# Side-chain requirements of a helical minibinder against a bacterial glyoxalase-superfamily protein

A lone cysteine, set in a loop near a methionine-rich helix, marks the site studied here on a putative bacterial 3-demethylubiquinone-9 3-methyltransferase. The binder was a two-helix design of 65 residues. All structures and effects on binding came from a prediction model, and are plausible estimates rather than measurements.

Target sequence: MTTINPALLYGGNAEEALDYYSSIFDDSEVLSADRWGPGFDTPEGTLLAATIRIGSLTFTLINGYDAGFTDSVSFQVSCADQAEVDYFWDALTKDGEESQCGWLHDRFGMAWQIVPVQMPGFLGDPDPARAQAAMQAMMGMKKLVIADFESAMDAVGA

Starting binder sequence: SEEEMEEALEEVEERMEFIQEMFEELIEELEGEDPDKAEKMYRPMPQYLAMVKEQMLEEVREEFQ

Modelled complex:
Amino acid sequence: MTTINPALLYGGNAEEALDYYSSIFDDSEVLSADRWGPGFDTPEGTLLAATIRIGSLTFTLINGYDAGFTDSVSFQVSCADQAEVDYFWDALTKDGEESQCGWLHDRFGMAWQIVPVQMPGFLGDPDPARAQAAMQAMMGMKKLVIADFESAMDAVGA
Amino acid sequence: SEEEMEEALEEVEERMEFIQEMFEELIEELEGEDPDKAEKMYRPMPQYLAMVKEQMLEEVREEFQ
């Protein structure tokens, strides 16, 4: 069976990334970790590559040179409620960078979006005035906040 | 019925056109106030419009099974 998995190249800090993602995502499992043996210029035990399952995806983390990540590739986290949004936002932006409308860069420069599952329903509300209010509220957010969508939408009929 | 489902799918398209136009208009207004922020909205806009449409289509499929 053909499988396709993302492979991420880290600039010498792939073990830090592996530990970091493992600590953030409860639904994760380190599947393998290959390390340099003795007799090489690279110190023995240095991570060469690892595989980790996070949710439904299996990632290969490669220890190599610092090529950098671009916004052309990103991973979206679908959150059931505000507690999950807050948790992942705080964890992934630690030593990273907040951006607009649920986007962020983690401390390694990898792009993520933290999105509550309710968000498409807010933006697609059958009442056009409520949908517009939701959209306008979202354009002012970095972290997406369910209550702020709801407050903006509810104010339309007030 | 098949006819009712087709009407619902056409309504999804009409609603999505309205939502997309509204999103574009709000971004244009933002360009006048904060052009750097407005430029950044072009990444989430197409992504989130696609998510909205997919949810509407799923609701139609669930209603008409």

Binder helix 1 lay along target Met135 and Met139, while helix 2 ran past that cysteine, Cys101, towards target Pro120. Each mutant was made from, and compared with, the best design so far, called the baseline.

## 1. p.Met41Leu

The helix 2 change p.Met41Leu left predicted affinity about the same and was not kept. Methionine had touched target Gln100, Cys101 and Met139. The shorter leucine lost Gln100 but still met the sulfur-containing residues, which apparently sufficed here.

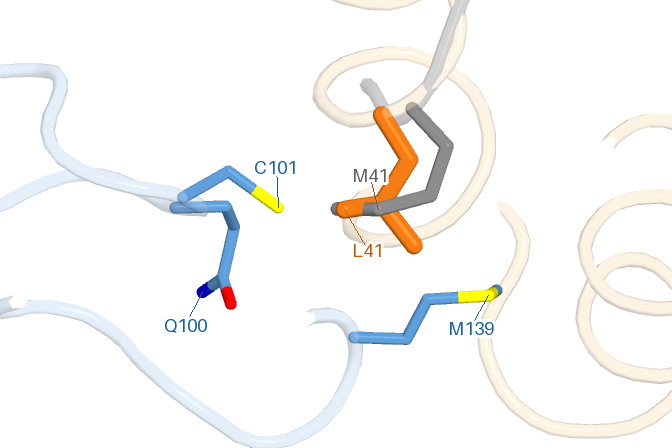
The p.Met41Leu change beside target Gln100, Cys101 and Met139, with the old side chain gray, the new one orange and target residues blue. Only one of the repeated predictions is pictured each time, with dashes for its possible hydrogen bonds; a bond that most other predictions lack is treated as absent in the text.

## 2. p.Met41Lys

The predicted effect of p.Met41Lys was neutral, and the baseline stood. Lysine preserved methionine's contacts and added hydrogen bonds to target Gln100 and the Met139 backbone. Binder Lys37 lost its own hold on those residues, so the gain may have been merely an exchange.

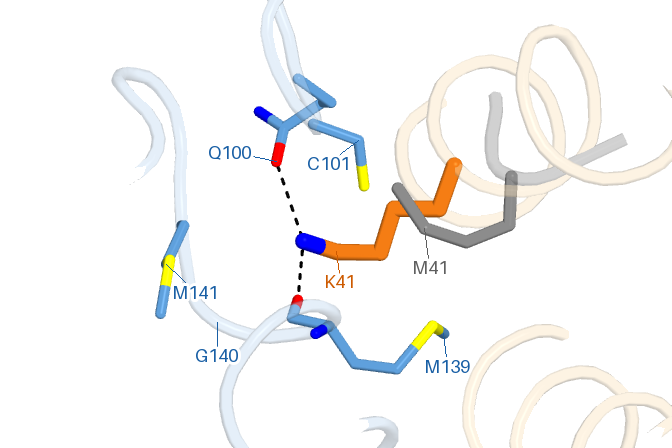
The p.Met41Lys change with target Gln100, Cys101 and Met139.

## 3. p.Leu30Ile and p.Arg43Gly

Together, p.Leu30Ile in helix 1 and p.Arg43Gly in helix 2 made little difference to predicted affinity, and neither was retained. Isoleucine, like leucine, rested against target Met139. Glycine gave up a salt bridge to target Asp71 and a hydrogen bond to Ser99, and only grazed Trp103. The contacts did not explain why such losses were tolerated.

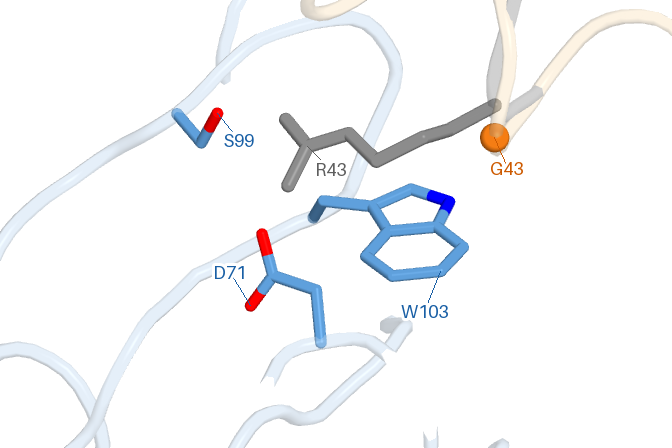
The p.Arg43Gly change with target Asp71, Ser99 and Trp103.

## 4. p.Gln47Met

The p.Gln47Met mutant was predicted to bind about as tightly as the baseline and was set aside. Hydrogen bonds from this helix 2 position to target Gln76 and Gln113 gave way to packing against the same residues. A nonpolar side chain of similar reach therefore seemed an adequate substitute.

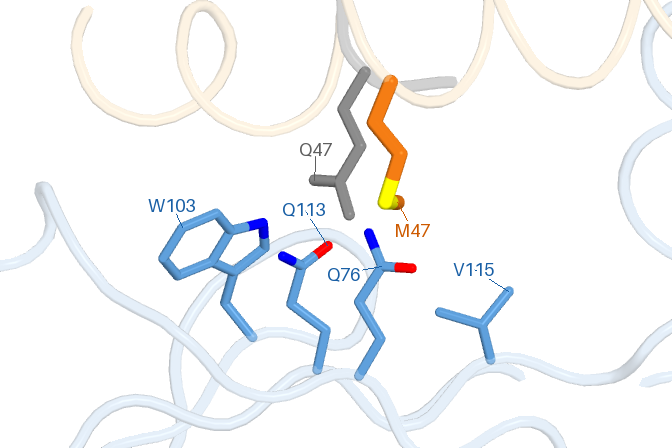
The p.Gln47Met change among target Gln76, Trp103, Gln113 and Val115.

## 5. p.Phe18Leu

Predicted affinity was essentially unchanged by p.Phe18Leu in helix 1, which was not adopted. The aromatic ring had lain against target Pro128, whereas leucine found no lasting partner. That contact, at the edge of the site, probably contributed little.

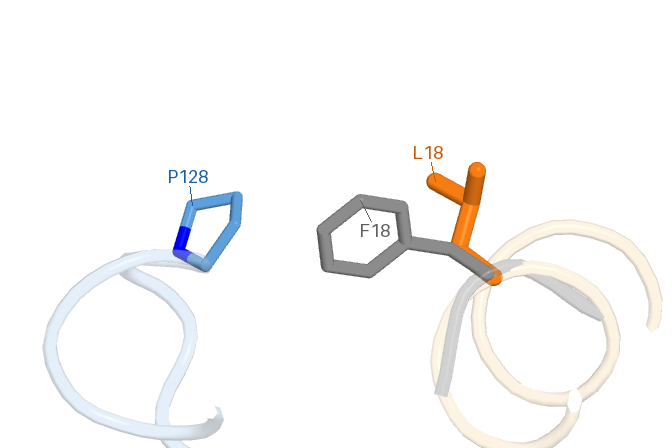
The p.Phe18Leu change near target Pro128.

## 6. p.Leu57Glu

With p.Leu57Glu, predicted affinity was higher, and this mutant became the baseline. Neither residue at this position, late in helix 2, made a stable contact with the target, so the interface offered no explanation. Glutamate may simply have suited the binder's own surface better.

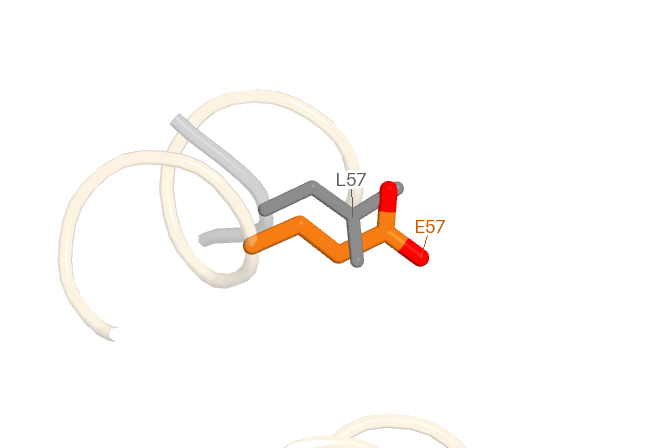
The p.Leu57Glu change, with no target residue near enough to be drawn.

## 7. p.Lys37Arg and p.Tyr48Phe

The helix 2 pair p.Lys37Arg and p.Tyr48Phe had a negative predicted effect and was discarded. Arginine stayed beside target Gln100 but lost lysine's hydrogen bond to the Met139 backbone. Phenylalanine remained against target Met119 and Met138 but, lacking a hydroxyl, could not bond to the Cys101 backbone. Either loss could have mattered, since the changes were not tested separately.

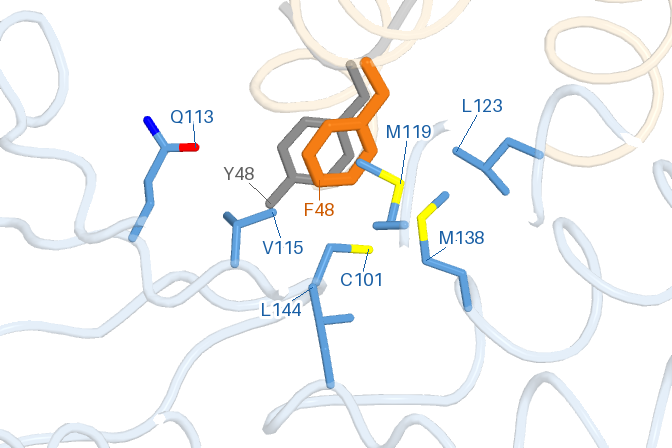
The p.Tyr48Phe change among target Cys101, Val115, Met119, Leu123 and Met138.

## 8. p.Gln55Trp

The p.Gln55Trp change in helix 2 had no appreciable predicted effect and was not carried forward. Tryptophan kept glutamine's contact with target Pro120 and extended to Gly121. Covering more of this surface apparently brought no benefit.

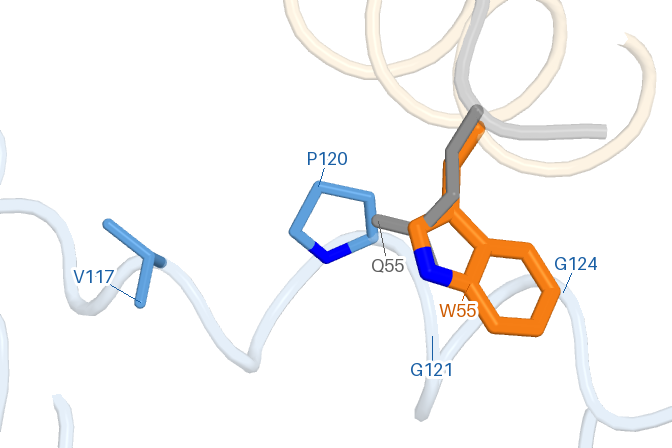
The p.Gln55Trp change beside target Pro120 and Gly121.

## 9. p.Gln47Asn

The p.Gln47Asn mutant was predicted to bind more weakly, so glutamine stayed. In this baseline, glutamine hydrogen-bonded to target Gln113, whereas asparagine, one methylene shorter, bonded to Gln76. Because methionine had reached Gln113 and been tolerated, length seemed more important here than polarity.

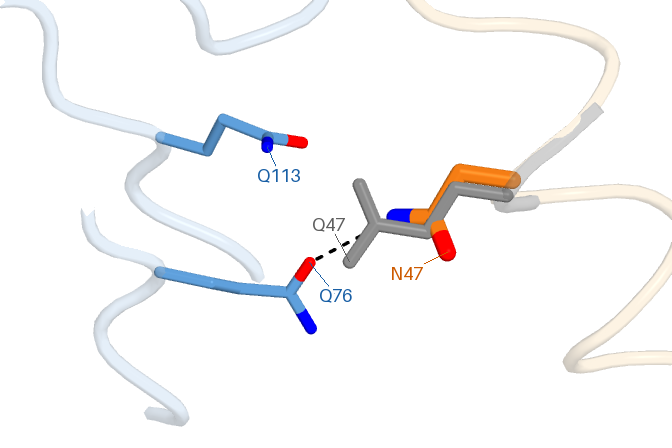
The p.Gln47Asn change with target Gln76 and Gln113.

## 10. p.Phe23Leu

Introducing p.Phe23Leu into helix 1 left predicted affinity level, and the baseline was retained. Phenylalanine had spanned target Met135, Met138 and Met139, while leucine reached only Met135. Binder Ile19 also came to touch that methionine, perhaps compensating.

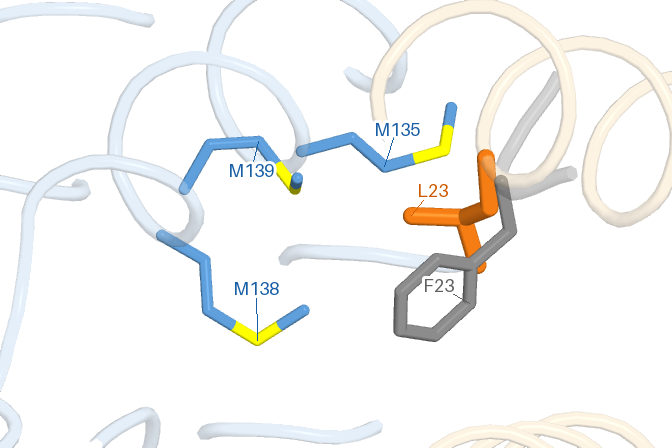
The p.Phe23Leu change with target Met135, Met138 and Met139.

## 11. p.Lys40Leu

The predicted effect of p.Lys40Leu in helix 2 was positive, and it joined p.Leu57Glu in the baseline. Both side chains lay against target Gln100, but binder Arg43 now bonded to that residue's backbone. Binder Met45 also engaged target Met135 and Met138, as binder Phe23 withdrew from target Met138 and Met139. Leucine, uncharged and favorable to helices, may have helped seat helix 2 against the loop.

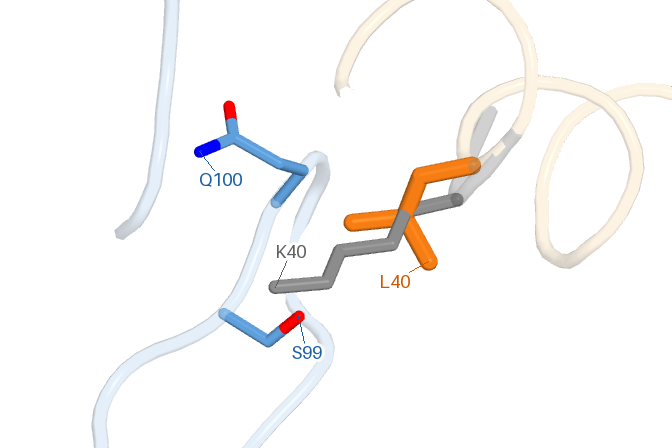
The p.Lys40Leu change beside target Ser99 and Gln100.

## 12. p.Met41Leu

On the new baseline, p.Met41Leu was predicted to bind far more weakly and was rejected. As before, leucine kept target Cys101 and Met139 and lost Gln100, but this time the bond from binder Arg43 to the Gln100 backbone also disappeared. The arrangement around binder Leu40 may have left less room for a branched neighbor, making a once neutral change costly.

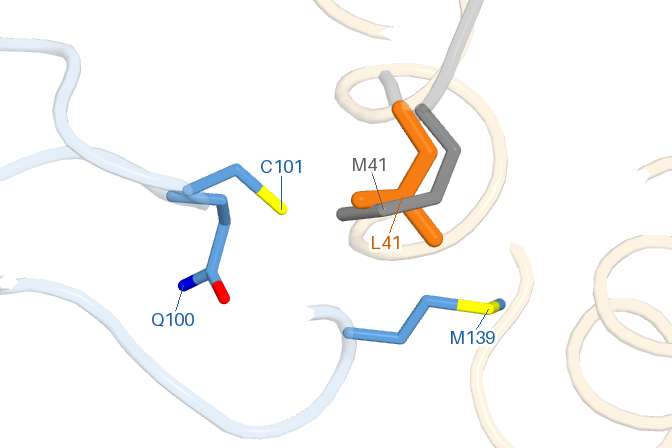
The p.Met41Leu change with target Gln100, Cys101 and Met139.

## 13. p.Met22Val and p.Leu26Tyr

Predicted affinity was lower with p.Met22Val and p.Leu26Tyr in helix 1, and both were dropped. The shorter valine no longer reached target Ala131, while the bulky tyrosine lost target Met135 and Gln136, keeping only Met139. Binder Met45 also left the target methionines. A poorer fit along the target helix seemed likely, although neither change could be blamed alone.

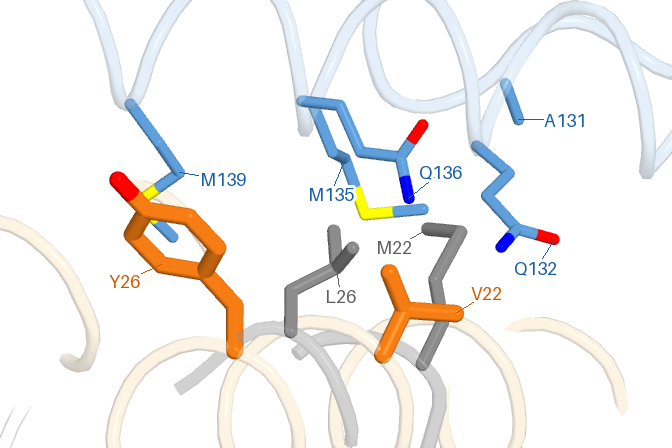
The p.Met22Val and p.Leu26Tyr changes along target Ala131, Gln132, Met135, Gln136 and Met139.

## 14. p.Leu26Asn and p.Arg43Trp

Combining p.Leu26Asn with p.Arg43Trp was expected to reduce affinity greatly, so the baseline stood. The small, polar asparagine retained only target Met139, and binder Ile27 and Met45 lost their methionine contacts. Tryptophan touched target Asp71 without arginine's salt bridge or its hydrogen bonds to Ser99 and Gln100. Since glycine had been tolerated at position 43 in an earlier baseline, tryptophan's bulk or the loss of Leu26 may have mattered more than the charge.

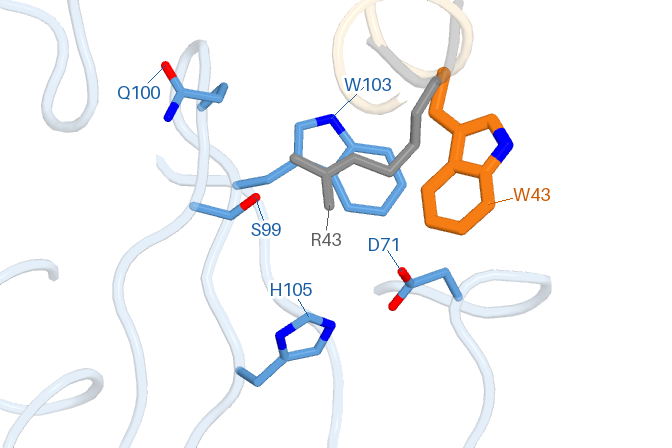
The p.Arg43Trp change among target Asp71, Ser99, Gln100 and Trp103.

## 15. p.Glu14Arg and p.Lys37Leu

The mutant carrying p.Glu14Arg and p.Lys37Leu was predicted to bind more tightly and became the baseline. Position 14, in helix 1, had no persistent target contact before or after. Leucine at 37 traded a hydrogen bond to the target Met139 backbone for packing against Gln100, which binder Met41 ceased to touch. Nonpolar contact there may have helped, but an indirect contribution from Arg14 could not be excluded.

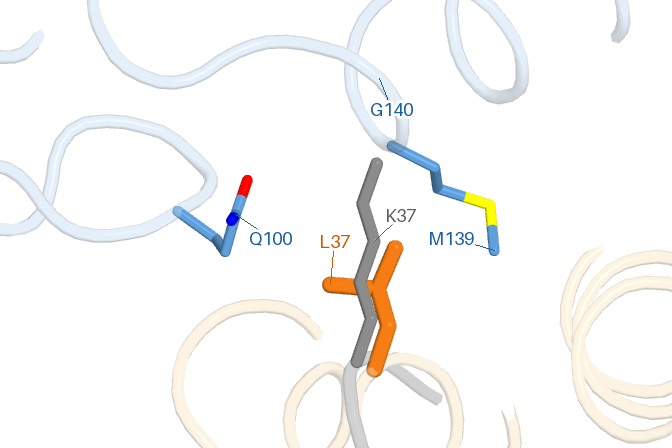
The p.Lys37Leu change with target Gln100, Met139 and Gly140.

## 16. p.Gln55Trp

Repeated in this background, p.Gln55Trp again left predicted affinity about the same and was not kept. The larger ring once more added target Gly121 to the existing Pro120 contact, supporting the view that extra bulk here offered little.

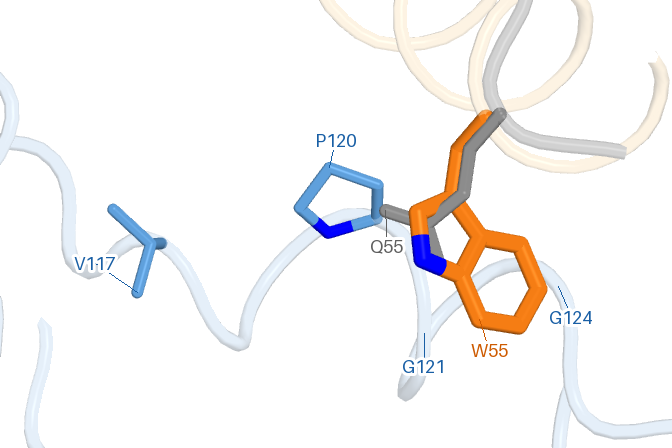
The p.Gln55Trp change near target Val117, Pro120, Gly121 and Gly124.

## 17. p.Pro44Ile

The p.Pro44Ile change in helix 2 had a strongly negative predicted effect and was discarded. Isoleucine kept proline's contact with target Cys101 and added Trp103, but binder Arg43 lost its links to target Asp71 and Ser99. Those links had been dispensable in mutant 3, so crowding or altered helix geometry may also have contributed.

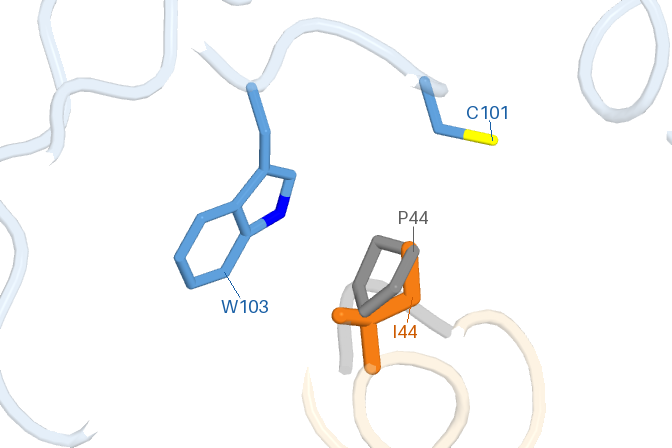
The p.Pro44Ile change beside target Cys101 and Trp103.

## The resulting design and the target's preferences

The best design was mutant 15, which carried p.Glu14Arg, p.Lys37Leu, p.Lys40Leu and p.Leu57Glu. Its predicted affinity was far higher than that of the starting binder, and its interface was modelled with confidence.

Final binder sequence: SEEEMEEALEEVERRMEFIQEMFEELIEELEGEDPDLAELMYRPMPQYLAMVKEQMEEEVREEFQ

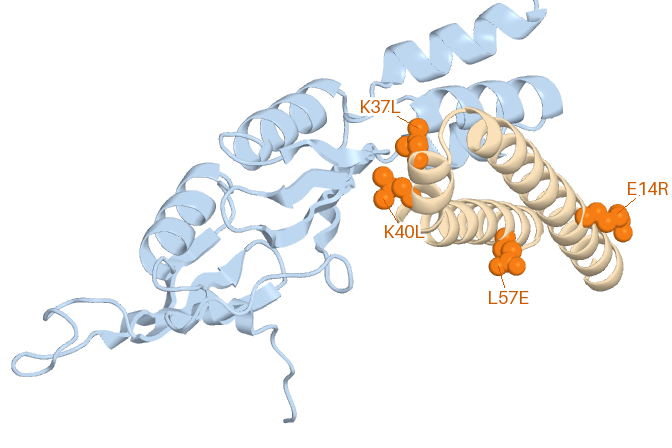
The whole final complex, with the target pale blue, the binder pale orange and side chains that differ from the start as orange spheres.

The predictions favored nonpolar cover for the target's methionine-rich helix, supplied by binder Met22, Leu26 and Met45. Beside target Gln100 they favored leucine at position 40, and possibly at 37, where it was tested only alongside Arg14. Around target Cys101, the preferred residues were a compact proline at 44 and, once Leu40 was present, a flexible methionine at 41. Position 47 appeared to need enough length to reach target Gln113. Binder Arg43 and Tyr48 supplied polar contacts with the target, although neither was changed alone. Away from the interface, glutamate was favored over leucine at 57.

The predictions argued against isoleucine at 44, asparagine at 47 and leucine at 41 next to Leu40, and against the paired changes that replaced Leu26 or Tyr48. Neither a smaller side chain at 18 or 23 nor a larger one at 55 offered a predicted gain.